The target is a YppE family protein from Bacillaceae, and the chain modelled here may be one domain of it. The binder is a 67-residue minibinder.

Target sequence: MENRSILVNLNESLYEYTRQIEDKFLSVKMSGEKGDFFTQVKPFADEVKEAVDLWKKEASIWIVKNRPKNLHESQIDSAAEQMEMISVQAFYPETSRTRFINYLQSVRFVLTLLRANIDKYQT

The site lies mostly on target helices. It has a greasy strip (F37, V41, M85, V88, with Y92 in a loop at its edge), acidic residues (D46, E81, E84) and basic ones (K34, K49, R99). The binder meets it with its helices 3 and 4.

Starting binder: MLTEEERERLKAILDAEQGEPSGLVAYLRTMSPRGARRAFRFLFRYAESQRAADIAHRAYSRVEREE

No structure or affinity here was measured: a model computes every pose and every effect on binding. Each variant is compared with the template, the best design so far.

### Variant 1: F40L with E67D

If the binder carried F40L and E67D, would its binding to the target get stronger?

Prediction: No, it would weaken, and by a large margin; the template stays. In the template, F40 on helix 3 lies against the target's M85 and V88, while E67 in the tail forms a salt bridge with R99. The variant has no trustworthy modelled pose, so its contacts can't explain the loss, and the two changes can't be told apart.

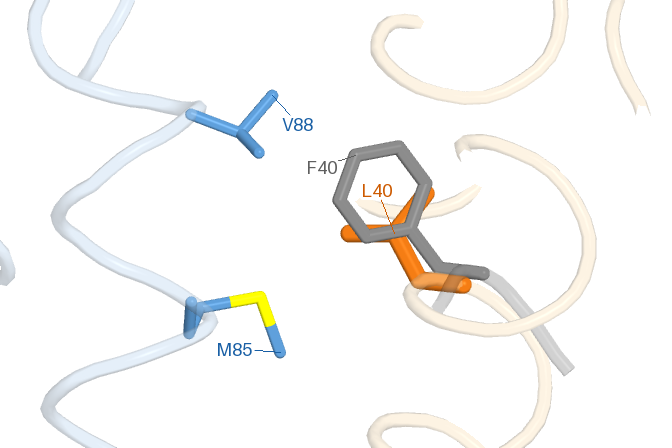
Close-up of F40L near target residues M85 and V88, with the old side chain gray, the new one orange and the target blue. Only one of the repeated predictions is pictured each time, with dashes for its possible hydrogen bonds; only those that persist from model to model count as bonds in the text.

### Variant 2: R41L

Should I expect R41L to leave binding to the target intact, or change it?

Prediction: Change it, for the better; R41L joins the template. R41, on helix 3, forms salt bridges with the target's E81 and E84 and rests on E84 and M85. L41 gives up the salt bridges but keeps the other contacts, and the binder's R45 now pairs with E84. Perhaps a greasy side chain simply suits M85 better.

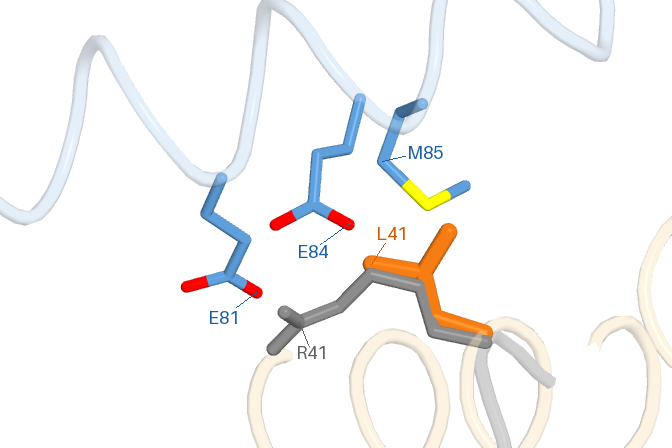
Close-up of R41L, with target residues E81, E84 and M85.

### Variant 3: F40K

Suppose F40K were introduced into the binder. What would happen to its binding?

Prediction: It would probably weaken a great deal; the template stays. F40 covers the target's M85 and V88, but K40 keeps only M85. A new hydrogen bond from the binder's E64 to Y103 doesn't make up for it. The likely reason is that a charged side chain sits poorly on a greasy patch.

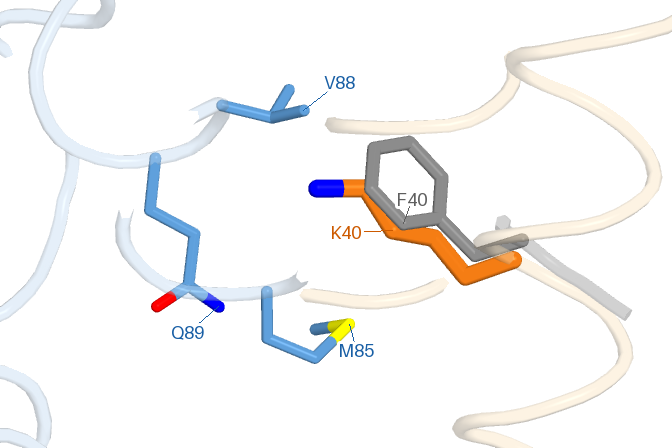
Close-up of F40K, with target residues M85, V88 and Q89.

### Variant 4: H57F

Would you be so kind as to tell me whether the H57F variant binds the target more tightly or more loosely than the template does?

Prediction: More tightly than the template, so H57F is carried forward. H57, on helix 4, sits against the target's Y92. F57 keeps that contact and adds Q89. Elsewhere, the binder's E64 gains a hydrogen bond to Y103, and F44 loses touch with A45. Phenylalanine is aromatic like histidine but less polar, which may suit Y92.

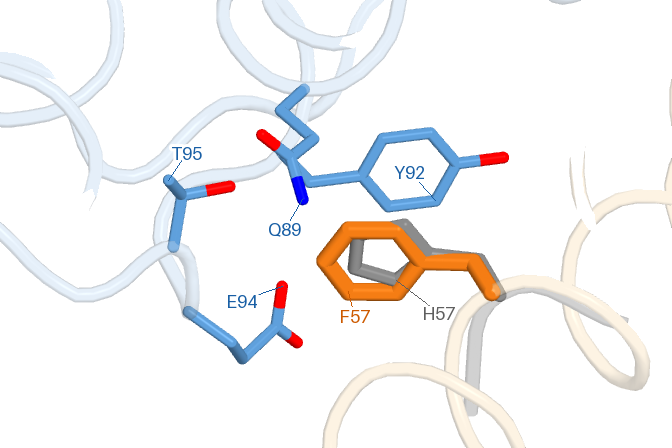
Close-up of H57F, with target residues Q89, Y92, E94 and T95.

### Variant 5: R65M

Would R65M tighten or loosen the grip on the target?

Prediction: Neither, likely; the template stays. In this template R65, near the end of helix 4, only grazes the target's R99, and M65 has no lasting contact at all. With so little contact to lose, a small effect is unsurprising.

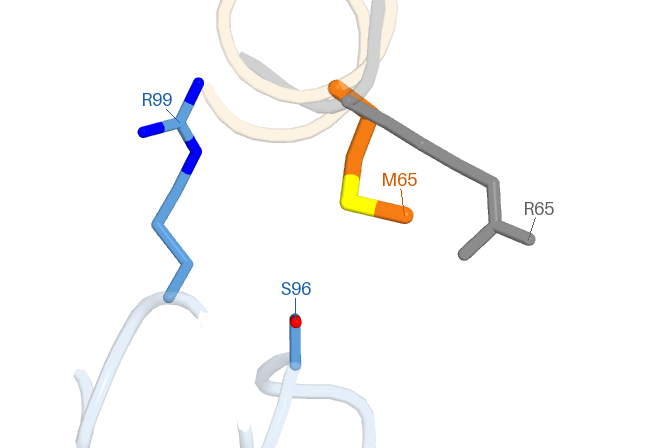
Close-up of R65M, with target residues S96 and R99.

### Variant 6: F57M

If the binder carried F57M, would its binding to the target get stronger?

Prediction: No, it would weaken instead; the template stays. F57 lies against the target's Q89 and Y92. M57 keeps both and even reaches V88, so the contact list doesn't explain the loss. One possibility is that Y92 prefers an aromatic partner, which methionine cannot be.

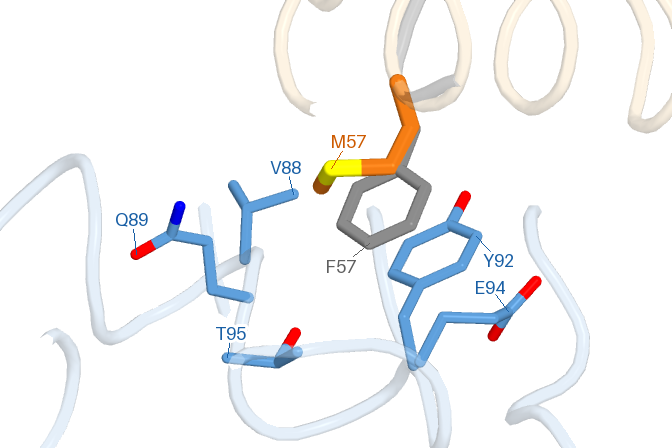
Close-up of F57M, with target residues V88, Q89, Y92, E94 and T95.

### Variant 7: R37Y

Should I expect R37Y to leave binding to the target intact, or change it?

Prediction: Change it, much for the worse; the template stays. R37, on helix 3, forms a salt bridge with the target's E81. Y37 loses it, though it still touches M85 and gains contact and a hydrogen bond with Y103. The binder's R45 also moves clear of the like-charged K49. The lost charge pairing with E81 probably matters most.

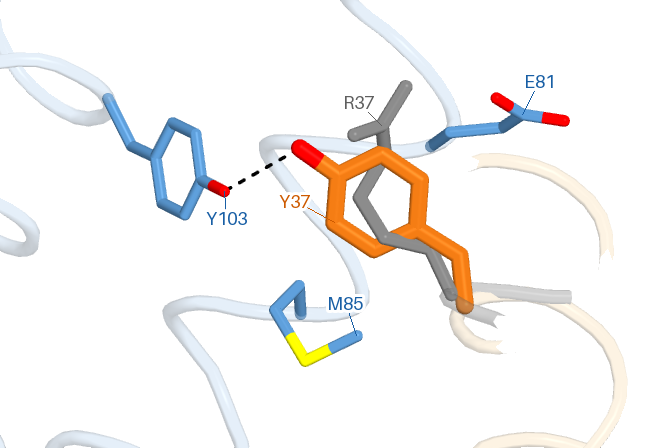
Close-up of R37Y, with target residues E81, M85 and Y103.

### Variant 8: R34K

Suppose R34K were introduced into the binder. What would happen to its binding?

Prediction: Probably little change at all; the template stays. The binder's R34, on helix 3, has a salt bridge with the target's E81, while its replacement only brushes that residue. The binder's F44 gains contact with Y92. R37 also pairs with E81, which may be why this loss is tolerated.

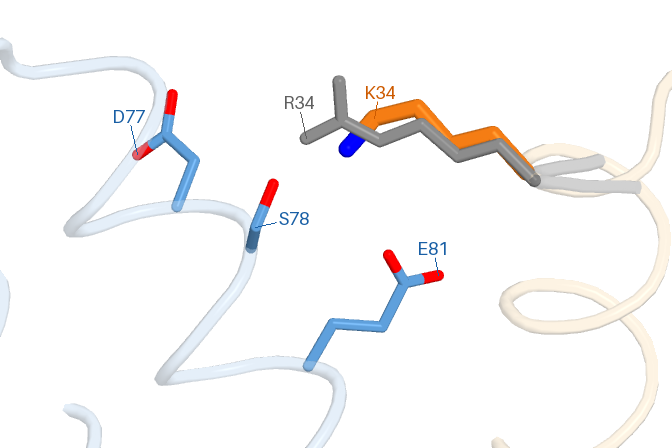
Close-up of R34K, with target residues D77, S78 and E81.

### Variant 9: F44Y with F57W

Would you be so kind as to tell me whether the variant with F44Y and F57W binds the target more tightly or more loosely than the template does?

Prediction: Far more loosely, unfortunately; the template stays. Y44, on helix 3, keeps F44's contacts with the target's F37, V41 and V88, and adds contact and a hydrogen bond with Y92. W57 keeps Y92 but trades Q89 for E94. Elsewhere, D54 loses its packing against K34, and E64 its hydrogen bond to Y103. These losses look too modest for so large a drop, and neither change can be blamed alone.

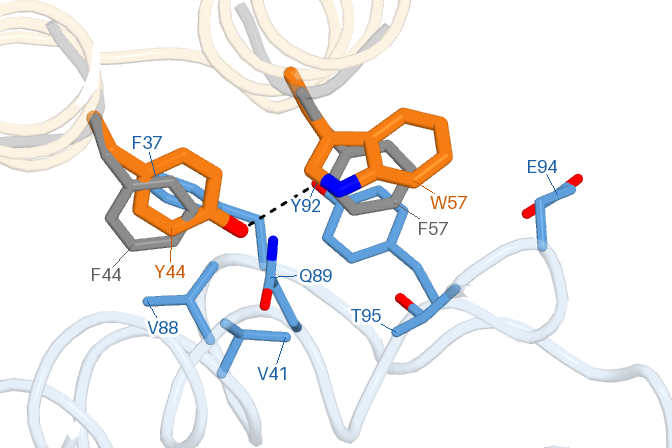
Close-up of F44Y and F57W, with target residues F37, V41, V88, Q89, Y92, E94 and T95.

### Variant 10: Q50E

Would Q50E tighten or loosen the grip on the target?

Prediction: Neither, likely; the template stays. Q50, at the helix 4 end nearest the target's F37, rests on F37 and hydrogen-bonds to its backbone. E50 stays against F37 but swaps the hydrogen bond for a salt bridge with K34, as the binder's D54 loses its packing there. The gain and losses may roughly cancel.

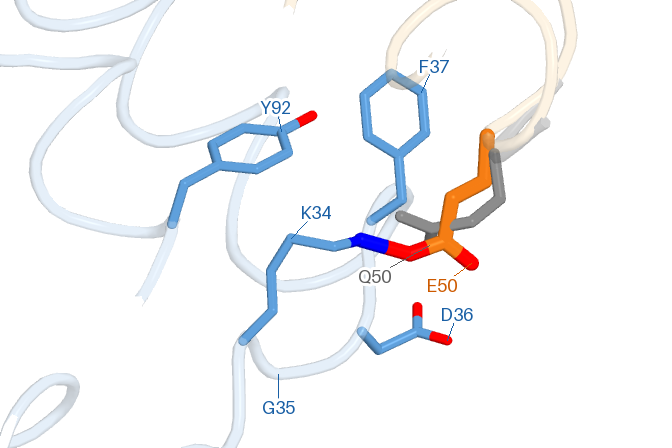
Close-up of Q50E, with target residues K34, G35, D36, F37 and Y92.

### Variant 11: F44M with E48K

If the binder carried F44M and E48K, would its binding to the target get stronger?

Prediction: Yes, it would get stronger, and both changes enter the template. F44 touches the target's F37, V41 and V88; M44 keeps F37 and V88 and exchanges V41 for Y92. In the loop, residue 48 merely skims F38 before and after. The binder's F40 gains Q89. Methionine is still greasy, so it suits this patch, but the pair was only tried together.

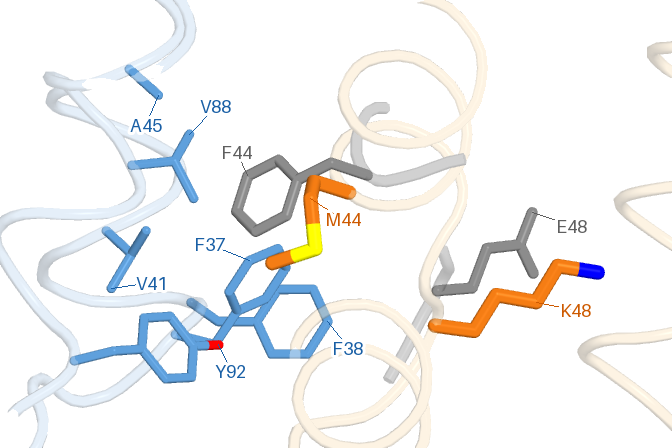
Close-up of F44M and E48K, with target residues F37, F38, V41, A45, V88 and Y92.

### Variant 12: D54Q with F57M and R65Y

Should I expect D54Q, F57M and R65Y to leave binding to the target intact, or change it?

Prediction: Change it, for the worse; the template stays. D54, on helix 4, has a salt bridge with the target's K34 and a hydrogen bond to Y92; Q54 still touches K34 but hydrogen-bonds to E94 instead. M57 keeps Y92 and trades Q89 for E94. Y65 finds no steady contact, and E64 gains a hydrogen bond to Q89. F57M also weakened an earlier template by itself, so it may contribute; the other shares are unknown.

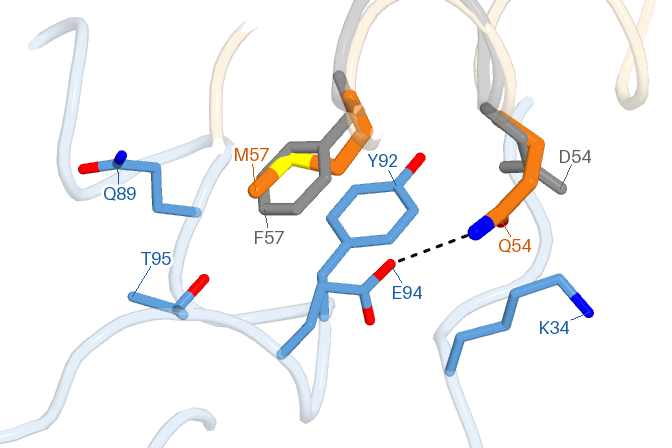
Close-up of F57M and D54Q, with target residues K34, Q89, Y92, E94 and T95.

### Variant 13: R45Q

Suppose R45Q were introduced into the binder. What would happen to its binding?

Prediction: Probably little change at all; the template stays. R45, on helix 3, has salt bridges with the target's D46 and E84 but also sits close to K49, a like charge. Q45 keeps only a hydrogen bond to D46. Losing the attraction and the repulsion together may leave the balance nearly even.

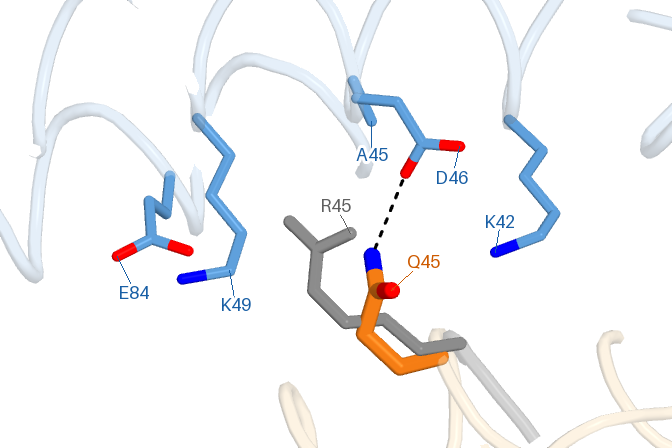
Close-up of R45Q, with target residues K42, A45, D46, K49 and E84.

### Variant 14: R38Q with Q50E and S61N

Would you be so kind as to tell me whether the variant with R38Q, Q50E and S61N binds the target more tightly or more loosely than the template does?

Prediction: More tightly than the template, so all three are carried forward. Q38, on helix 3, gains a hydrogen bond to the target's E81, which R38 only grazed. E50 adds a salt bridge with K34 and keeps Q50's contacts with F37, despite nearby D36. N61, on helix 4, just reaches E94 and T95. Elsewhere, E64 and R65 gain hydrogen bonds, F57 shifts from Q89 to E94, and D54 loses some contacts. Q50E alone did little earlier, so the credit stays shared.

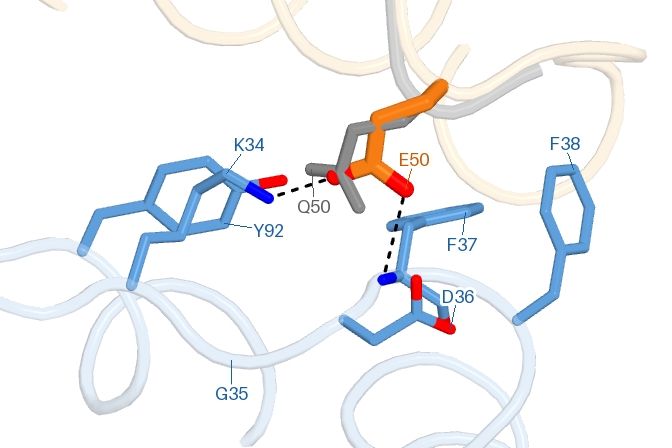
Close-up of Q50E, with target residues K34, G35, D36, F37, F38 and Y92.

### Variant 15: A53Y

Would A53Y tighten or loosen the grip on the target?

Prediction: Loosen it, severely; the template stays. A53, on helix 4, touches only the target's F37. Y53 also reaches V41, K42 and V88, yet the binder's M44 loses F37 and F40 loses V88. The larger side chain probably crowds out its neighbours.

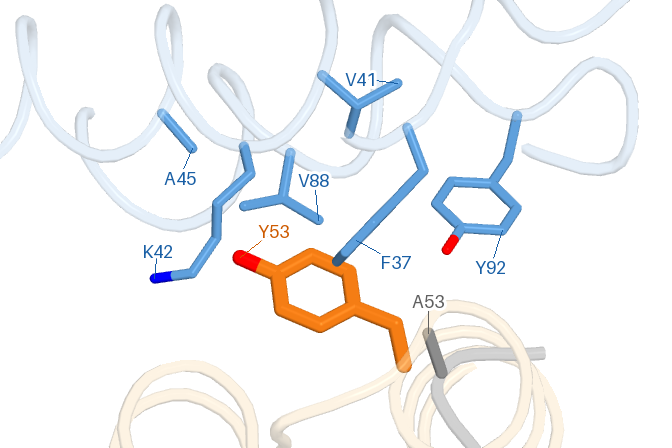
Close-up of A53Y, with target residues F37, V41, K42, A45, V88 and Y92.

### Variant 16: F42L with R65A

If the binder carried F42L and R65A, would its binding to the target get stronger?

Prediction: No, binding would stay about the same, and so does the template. Residue 42, on helix 3, has no steady target contact either way. R65 loses its hydrogen bond to the backbone of the target's E94, and A65 just grazes R99. That hydrogen bond seems to count for little.

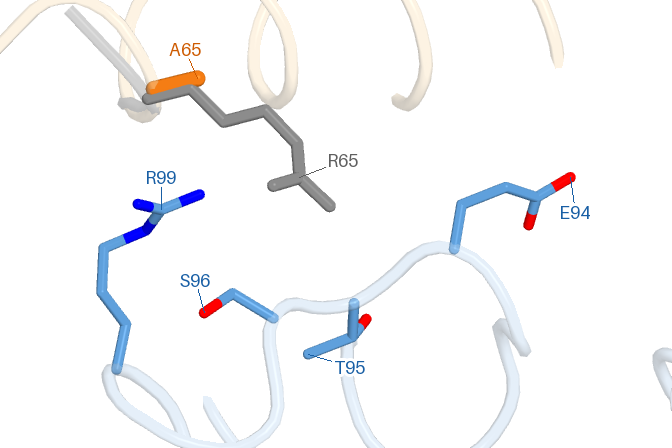
Close-up of R65A, with target residues E94, T95, S96 and R99.

### Variant 17: M1G

Should I expect M1G to leave binding to the target intact, or change it?

Prediction: Leave it intact; the template stays. Residue 1, in the loop that starts the chain, is away from the target before and after, so there is no contact to alter.

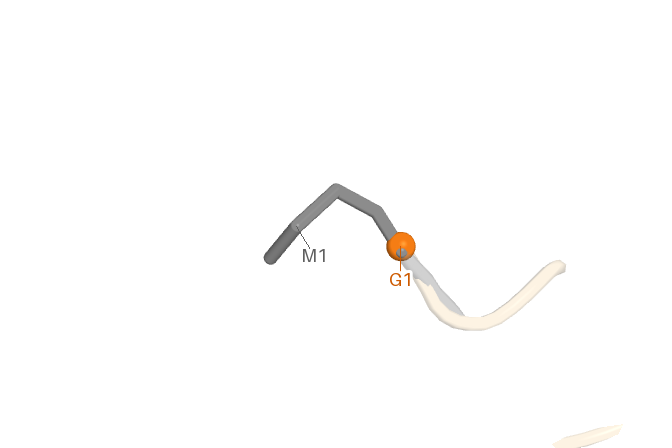
Close-up of M1G, with no target residue close enough to be drawn.

### Variant 18: E67N

Suppose E67N were introduced into the binder. What would happen to its binding?

Prediction: Probably little change at all; the template stays. In this template, the tail residue E67 only skims the target's R99, and N67 does the same.

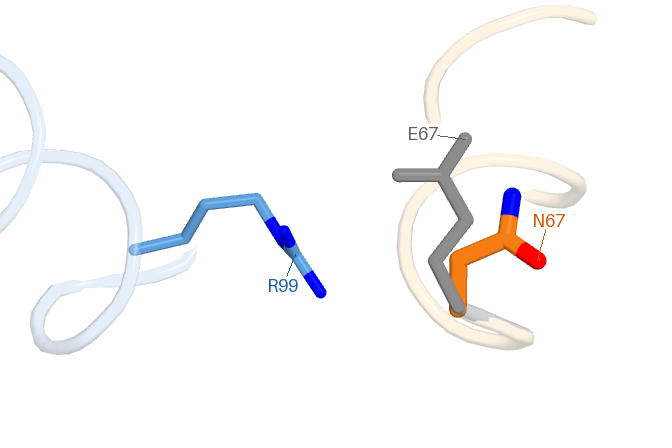
Close-up of E67N, with target residue R99.

### The final design

The best design is the variant with R38Q, Q50E and S61N, which also carries R41L, F44M, E48K and H57F. Its binding is predicted to be far stronger than the starting binder's.

Final binder: MLTEEERERLKAILDAEQGEPSGLVAYLRTMSPRGARQAFLFLMRYAKSERAADIAFRAYNRVEREE

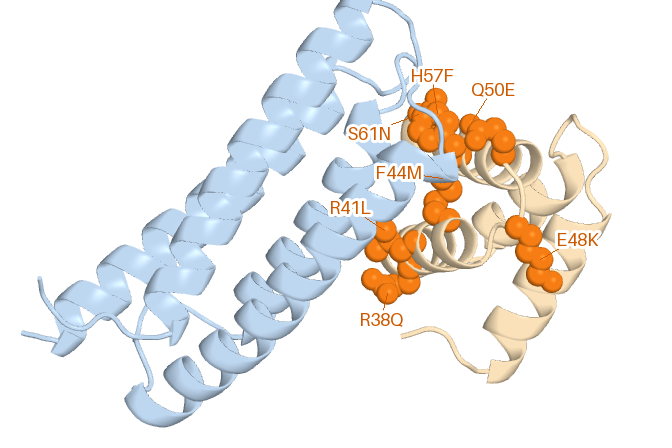
The whole final complex, target pale blue and binder pale orange, with side chains that differ from the start as orange spheres.

### What this target wants from a binder

The predictions favor a greasy core on helix 3. Keep phenylalanine at 40, over M85 and V88: lysine there is predicted to be very costly, and leucine failed alongside E67D. Leucine suits 41, beside M85. Methionine looks good at 44, though it arrived with E48K.

Around that core, charge should answer charge. Arginine at 37 pairs with E81 and looks important, whereas 34 accepts arginine or lysine and 45 accepts arginine or glutamine. At 50, glutamine and glutamate both work, the latter facing K34.

On helix 4, phenylalanine at 57 beside Y92 is favored over histidine and methionine; tryptophan was tried only with F44Y, in a variant that fared badly. Keep 53 small. Aspartate at 54 pairs with K34, but its replacement was never tested alone.

Avoid charge on the greasy patch, bulk at 53 and the loss of R37. Positions 1 and 65 look tolerant, as does 67 toward asparagine.